Researcher: The target is a DUF3000 domain-containing protein from Actinomycetes: METTRPPQRLAPHAYALEAAVVDGEDDLADGRLVLLHDPAGHDAWQGAFRLVTLVRAELEPEMAADPLLPEVCWSWLTGALDARGLSYGEAGGTVTRAGSHYFGALGARRPATQIEIRASWTPREGRGGVPDAASHLMAWGDLLCQIAGLPPSDPTDAAVVTLPQRRGPQVS

The starting minibinder is: SNMTEFRYDVILRNPKTGIELKFTLVLIVDLDDPDAPLMIRLPEEFAESPKRINPAFKVIKEKLEITPL

The predicted pose of the binder on its target:
Amino acid sequence: METTRPPQRLAPHAYALEAAVVDGEDDLADGRLVLLHDPAGHDAWQGAFRLVTLVRAELEPEMAADPLLPEVCWSWLTGALDARGLSYGEAGGTVTRAGSHYFGALGARRPATQIEIRASWTPREGRGGVPDAASHLMAWGDLLCQIAGLPPSDPTDAAVVTLPQRRGPQVS
Amino acid sequence: SNMTEFRYDVILRNPKTGIELKFTLVLIVDLDDPDAPLMIRLPEEFAESPKRINPAFKVIKEKLEITPL
């Protein structure tokens, strides 16, 4: 296995957030968010700031079976930003799905699916030439909670979403 | 240079489910940098941001540390 080369600086300034959603001893999701700042600007960002993230979770069985899973996961990021009215651009990244199947002494365990979202986007600058970084962090927290399978932050919607009368086709 | 680390740790728990959200925010800034006032404002604003992500979760532990490097 090759050793990791020394990292090159991505920008003069960086702010790092790490987070986890935990249920007892189980990590439901984890993630990292980095805010990069280059006062000189960066052509690839179309701005002076960039947000970069990696989030991971093991998905609930219903979500893991969804054939549109990558598109849905991506929409969680953009949906979280849009729901808070944030202005941003140049969003891009990947959604990776990985399945695990267990054999031998572990053979009674159910298959597991993990998802990974790697993304970056440029927050638009507001007053004073700086983005609303706190609101972007809150949107990122919404994403982390959603990928972990938690109810939405609106308590009214959470009650409705948790008890759908149609849990899938009854005749199928 | 005058490199300083701002570190904020917070744990929130949903009292009904026991699920926890654990955050660690780190900012390293050169206090002699002309952009430092922008970056220093972040620990104050960010101290409240994790608390507002989901109202079902309540803060059970938090700590802000400021460490010259």
């Amino acid at each position: 296995m090759e050793t990791t080369r020394p990292p090159q600086r991505l920008a003069p300034h960086a702010y790092a957030l790490e987070a986890a959603v935990v249920d007892g001893e189980d990590d439901l999701a984890d993630g990292r968010l980095v805010l990069l700042h280059d006062p000189a600007g960066h052509d690839a960002w179309q701005g002076a700031f960039r947000l970069v993230t990696l989030v991971r979770a093991e998905l609930e069985p219903e979500m893991a079976a969804d054939p549109l899973l990558p598109e849905v996961c991506w929409s969680w990021l953009t949906g979280a930003l849009d729901a808070r009215g944030l202005s941003y651009g140049e969003a891009g990244g990947t959604v990776t799905r990985a399945g695990s199947h267990y054999f031998g002494a572990l053979g009674a365990r159910r298959p597991a699916t993990q998802i990974e979202i790697r993304a970056s986007w440029t927050p638009r600058e507001g007053r004073g030439g700086v983005p609303d970084a706190a609101s972007h962090l809150m949107a990122w927290g919404d994403l982390l909670c959603q990928i972990a399978g938690l109810p939405p932050s609106d308590p009214t919607d959470a009650a409705v979403v948790t008890l759908p009368q149609r849990r899938g086709p009854q005749v199928s | 240079s005058n490199m300083t680390e701002f570190r904020y740790d917070v744990i929130l728990r949903n009292p009904k489910t026991g699920i926890e959200l654990k955050f660690t925010l780190v900012l390293i800034v050169d206090l002699d940098d002309p952009d430092a006032p922008l970056m220093i404002r972040l620990p104050e604003e960010f101290a409240e941001s994790p608390k507002r992500i989901n109202p079902a979760f309540k803060v059970i532990k938090e700590k802000l540390e400021i460490t010259p490097l």

Modeller: All structures and outcomes here are computed predictions, not experimental measurements.

Researcher: Binder L21, in strand 2, rests against target V21 and C145. How does L21T affect complex formation?

Modeller: It is predicted to be strongly disfavoured, and the mutant has no reliable pose. Threonine is probably too short and polar for this hydrophobic patch.

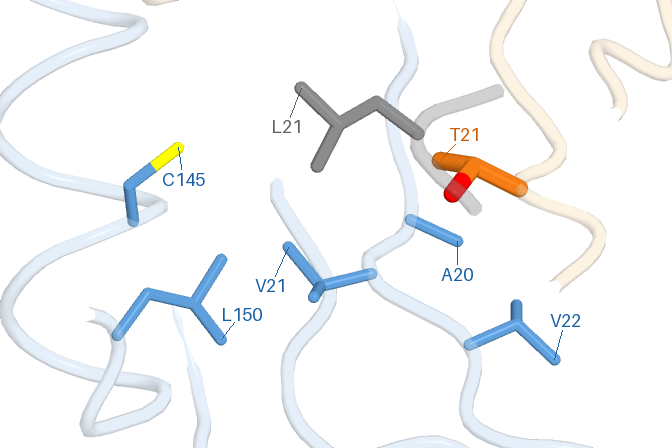
L21T overlaid on the earlier pose, with the old side chain gray, the new one orange, and target residues including V21 and C145 blue. Each close-up shows one of several predicted models, with close polar atoms joined by dashes; a bond that most other predictions lack is treated as absent in the text.

Researcher: Binder R52, in helix 1, touches target M138. Is R52G a gain, loss or wash?

Modeller: A large predicted loss, with no dependable placement on the target. Glycine removes the side chain and may also loosen the helix.

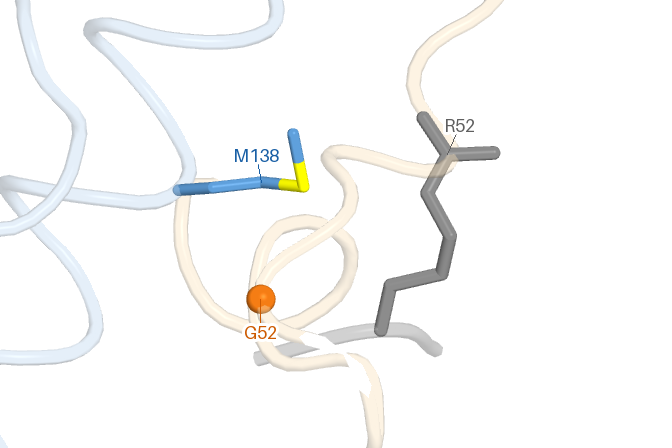
R52G overlaid on the earlier pose, beside target M138.

Researcher: Binder G18, in strand 2, grazes target V22. Is G18I beneficial, detrimental or neutral?

Modeller: Highly detrimental in the prediction. No convincing pose emerges, so contacts cannot explain it. The backbone may need a shape that glycine allows and branched isoleucine resists.

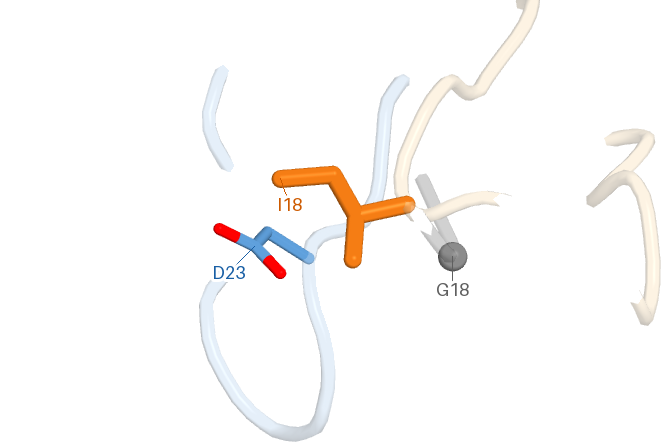
G18I overlaid on the earlier pose, near target D23.

Researcher: Binder I19, in strand 2, lies against target D23 and L150. What does I19V do to complex formation?

Modeller: It is predicted to be much less favourable, so the starting design remains the current lead. The pose becomes uncertain. Valine is only one carbon smaller, but that reach may be needed to meet target L150.

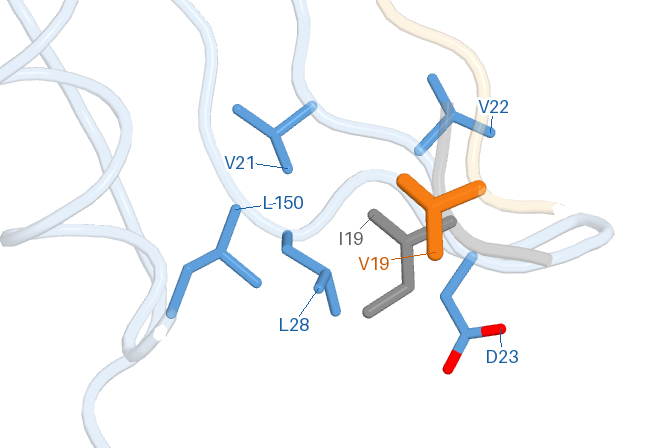
I19V overlaid on the earlier pose, with target D23 and L150.

Researcher: Binder P50, in helix 1, has no consistent target contact. P50L: gain, loss or wash?

Modeller: A large predicted gain, and this mutant becomes the current lead. Leucine reaches target L17 and L137. Binder V26 also picks up target P6, while binder L21 loses target C145. Leucine likely fills a hydrophobic gap between the target's strand and helix, and replacing proline may steady the binder's helix.

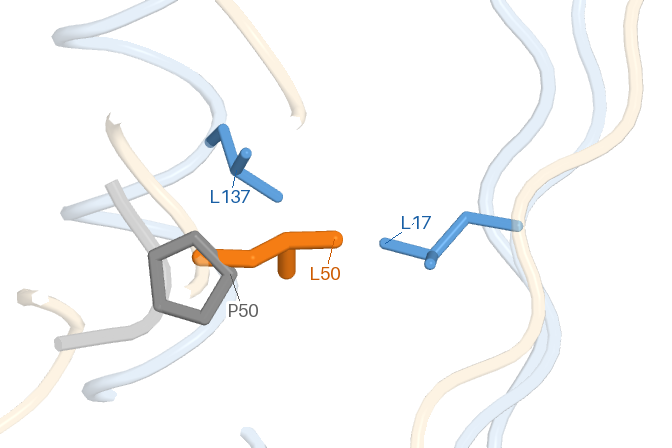
P50L with target L17 and L137.

Researcher: Binder F23, in strand 2, covers target L17 and A19. Which label fits F23I: beneficial, detrimental or neutral?

Modeller: Detrimental, by prediction, so F23 stays. Isoleucine touches the same residues, and binder M39 gains a backbone hydrogen bond to target Y15, but binder I53 loses target L137. The broad aromatic ring probably fills this space better.

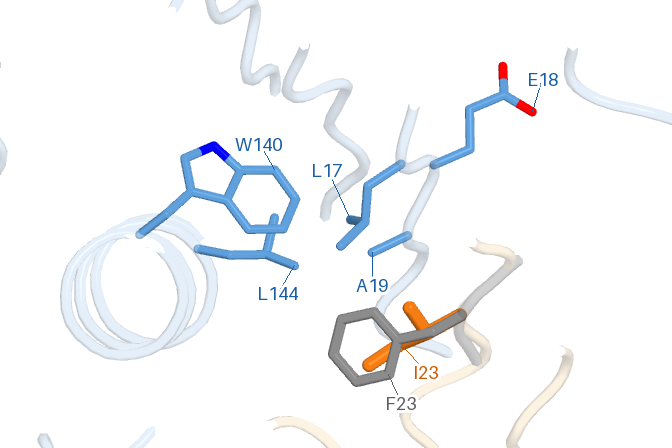
F23I with target L17, A19, W140 and L144.

Researcher: Back to binder I19 and its target partners D23 and L150. How does complex formation respond to I19R?

Modeller: It is predicted to be heavily disfavoured. Arginine forms a salt bridge with target D23 but leaves L150, and the pose shifts. Binder D33 gains a hydrogen bond and packing with target H13, while binder V26 and I28 lose contacts along target T4 to P6. The charge pair apparently cannot replace hydrophobic packing.

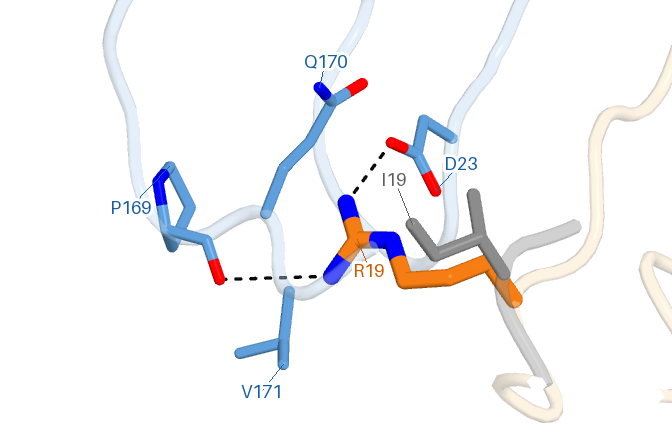
I19R with target D23, P169, Q170 and V171, the old binder overlaid on the new pose.

Researcher: In the current lead, binder R52 only brushes target M138. Gain, loss or wash for R52M?

Modeller: A predicted wash, so R52 stays. Methionine makes the same faint contact. Given glycine's result in the starting design, a helix-friendly side chain may matter more here than charge.

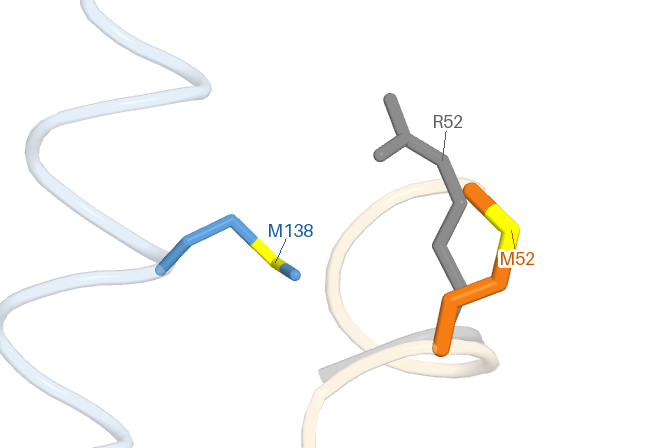
R52M beside target M138.

Researcher: Binder A56 sits in a loop without lasting target contact. Is A56Y beneficial, detrimental or neutral?

Modeller: Neutral as modelled, and it is not kept. Tyrosine finds no steady partner either, which probably explains why its bulk makes little difference.

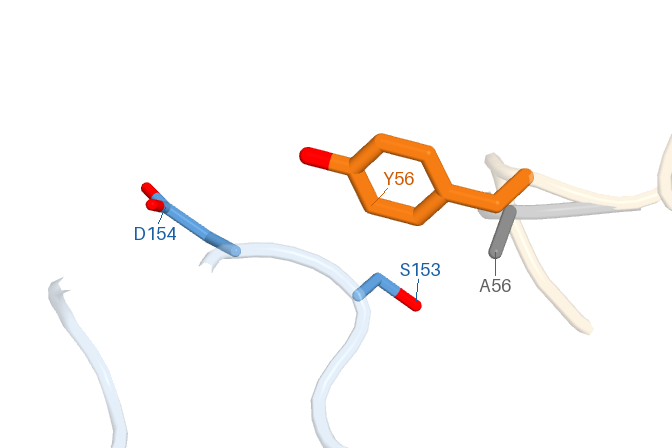
A56Y near target S153 and D154.

Researcher: Binder I28, in strand 2, meets target R5 and P6. What is expected of I28M for complex formation?

Modeller: It is predicted to be essentially unaffected, and I28 stays. Methionine holds no regular contact, and binder V26 loses target T4 and P6. That suggests these contacts near the target's N-terminus contribute little.

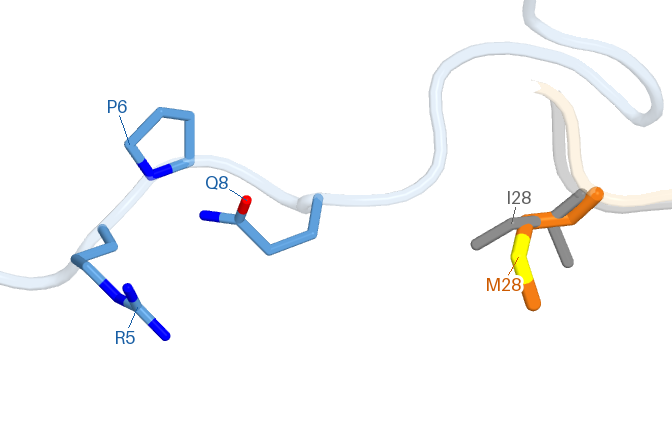
I28M with target R5, P6 and Q8.

Researcher: Binder L21 now leans on target V21 alone. Is L21M a gain, loss or wash?

Modeller: A wash in the prediction, leaving the current lead unchanged. Methionine touches target V21 and C145, binder F23 reaches target L144, and binder M39 adds a backbone hydrogen bond to target Y15. Leucine and methionine both seem to supply the hydrophobic bulk that threonine lacks, and the extra contacts bring no clear advantage.

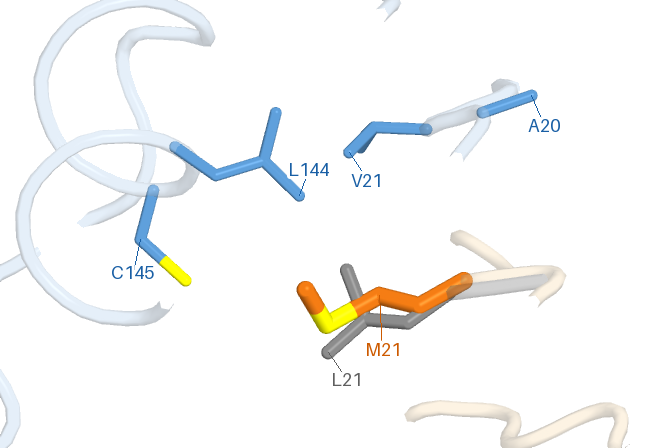
L21M with target V21, L144 and C145.

Researcher: Binder F46, in helix 1, sits against target A133, A134 and L137. Is F46S beneficial, detrimental or neutral?

Modeller: Predicted to be beneficial, and it joins P50L in the current lead. Serine still touches target L137 and hydrogen bonds to target Y15. Binder L21 regains target C145, while binder D35 and M39 meet target H13 and A14, respectively. The hydrogen bond may help, and a smaller side chain may let the helix settle against the target's strand.

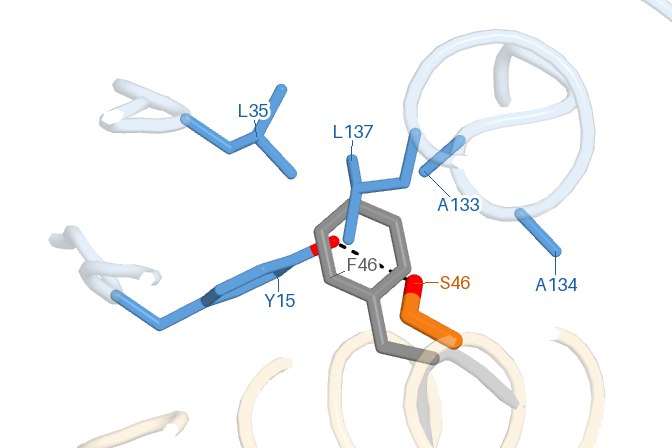
F46S with target Y15, A133, A134 and L137.

Researcher: Binder L50 now contacts target L17. How does L50M affect complex formation?

Modeller: It is predicted to be strongly disfavoured, so L50 stays. The mutant has no trustworthy pose. Hydrophobicity alone seems insufficient: leucine's branched shape may fit where neither flexible methionine nor compact proline does.

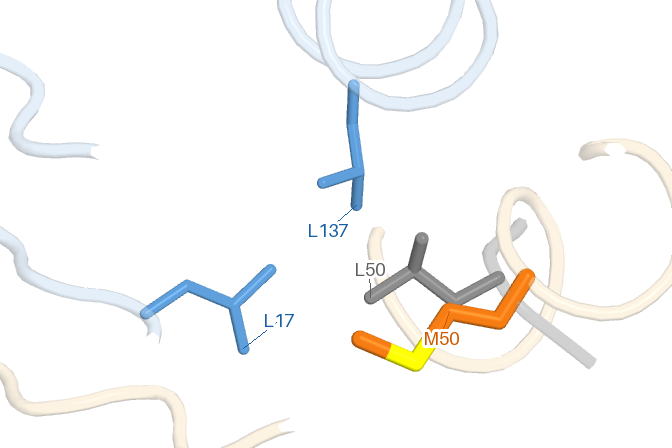
L50M overlaid on the earlier pose, with target L17 and L137.

Researcher: Binder P43, in helix 1, touches target Y15. P43W: gain, loss or wash?

Modeller: A predicted gain, carried into the current lead. Tryptophan also lies against target Y15, and binder I53 recovers its contact with target L137. The large ring probably offers the tyrosine more surface, though removing proline could also adjust the helix.

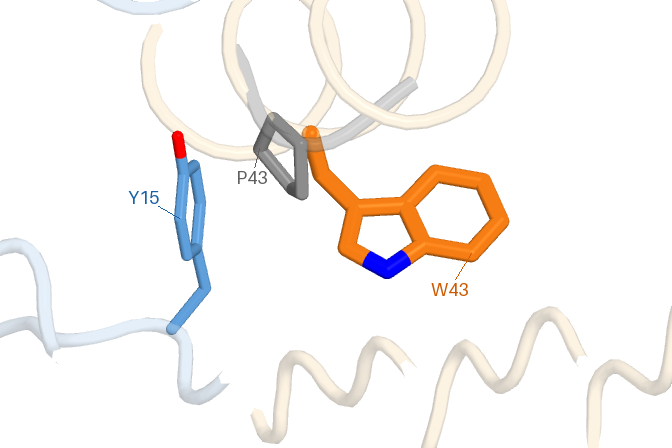
P43W beside target Y15.

Researcher: Binder I19 still meets target D23 and L150. Would you label I19Y beneficial, detrimental or neutral?

Modeller: Neutral by prediction, so I19 stays. Tyrosine keeps both partners and adds target L28. Alongside valine and arginine in earlier backgrounds, this suggests the position needs enough uncharged bulk, with little to gain beyond isoleucine.

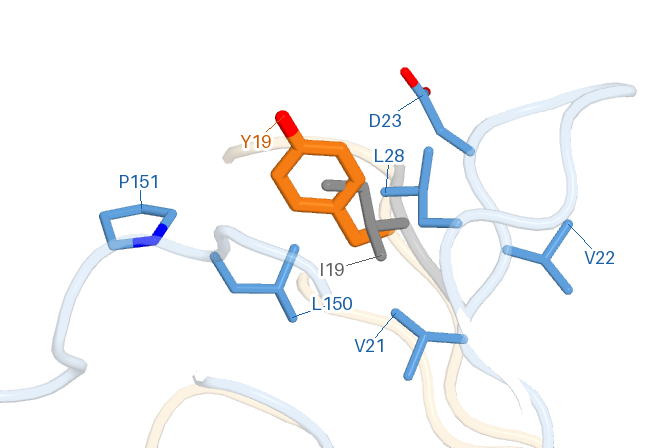
I19Y with target D23, L28 and L150.

Researcher: Binder I53, in helix 1, nestles against target L137, M138 and G141. What does I53M do to complex formation?

Modeller: It is predicted to remain about the same, and the edit is not kept. Methionine retains target M138 and G141, loses L137 and gains a backbone hydrogen bond to target R84. Binder M39 and L42 gain contacts with target Y15, while binder P55 and F57 lose target S153 and L150, respectively. These changes plausibly cancel out.

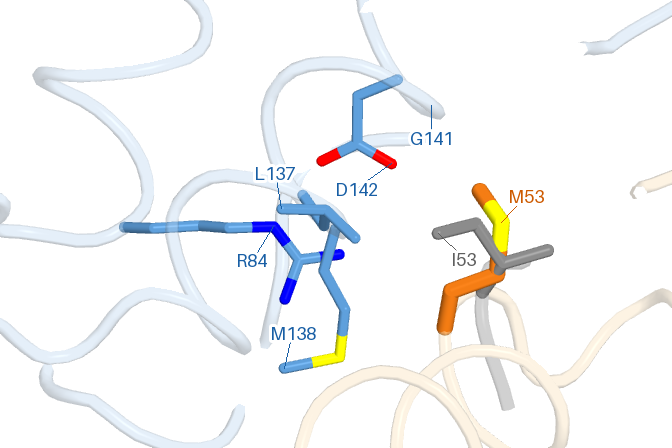
I53M with target R84, L137, M138 and G141.

Researcher: Which design ranks best overall?

Modeller: The one combining P43W, F46S and P50L. It ranks far above the start and has a confidently predicted interface: SNMTEFRYDVILRNPKTGIELKFTLVLIVDLDDPDAPLMIRLWEESAESLKRINPAFKVIKEKLEITPL

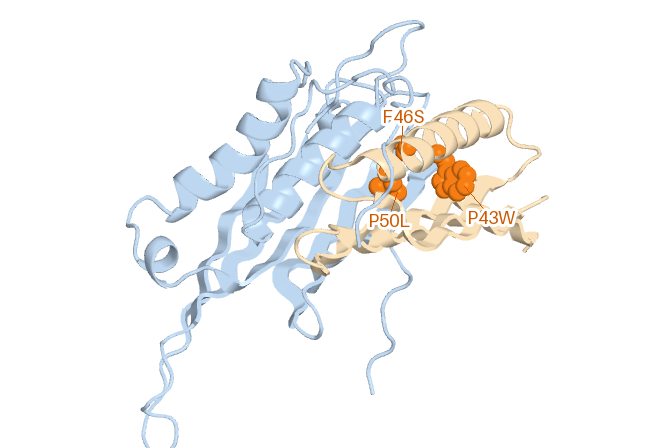
The final complex, with the target pale blue, the binder pale orange and the side chains that differ from the start as orange spheres.

Researcher: What does this target want from a binder?

Modeller: The predictions favour a paired strand with a helix packed alongside. Binder E20, K22, T24 and V26 form backbone hydrogen bonds with target V22, A20, E18 and A16, respectively. Along that binder strand, the preference is for substantial, largely hydrophobic side chains: isoleucine or tyrosine at 19, leucine or methionine at 21, and phenylalanine over isoleucine at 23.

On the binder's helix, they favour leucine at 50 against target L17 and L137, with tryptophan at 43 and a small, hydrogen-bonding serine at 46 around target Y15. Binder position 53 accepts isoleucine or methionine against the target's helix. Methionine at 28 or 52 and tyrosine at 56 make little difference.

The predictions argue against replacing binder G18 with isoleucine, putting valine or arginine at 19, threonine at 21, proline or methionine at 50, or glycine at 52. A fitting shape appears to matter more than simply adding contacts.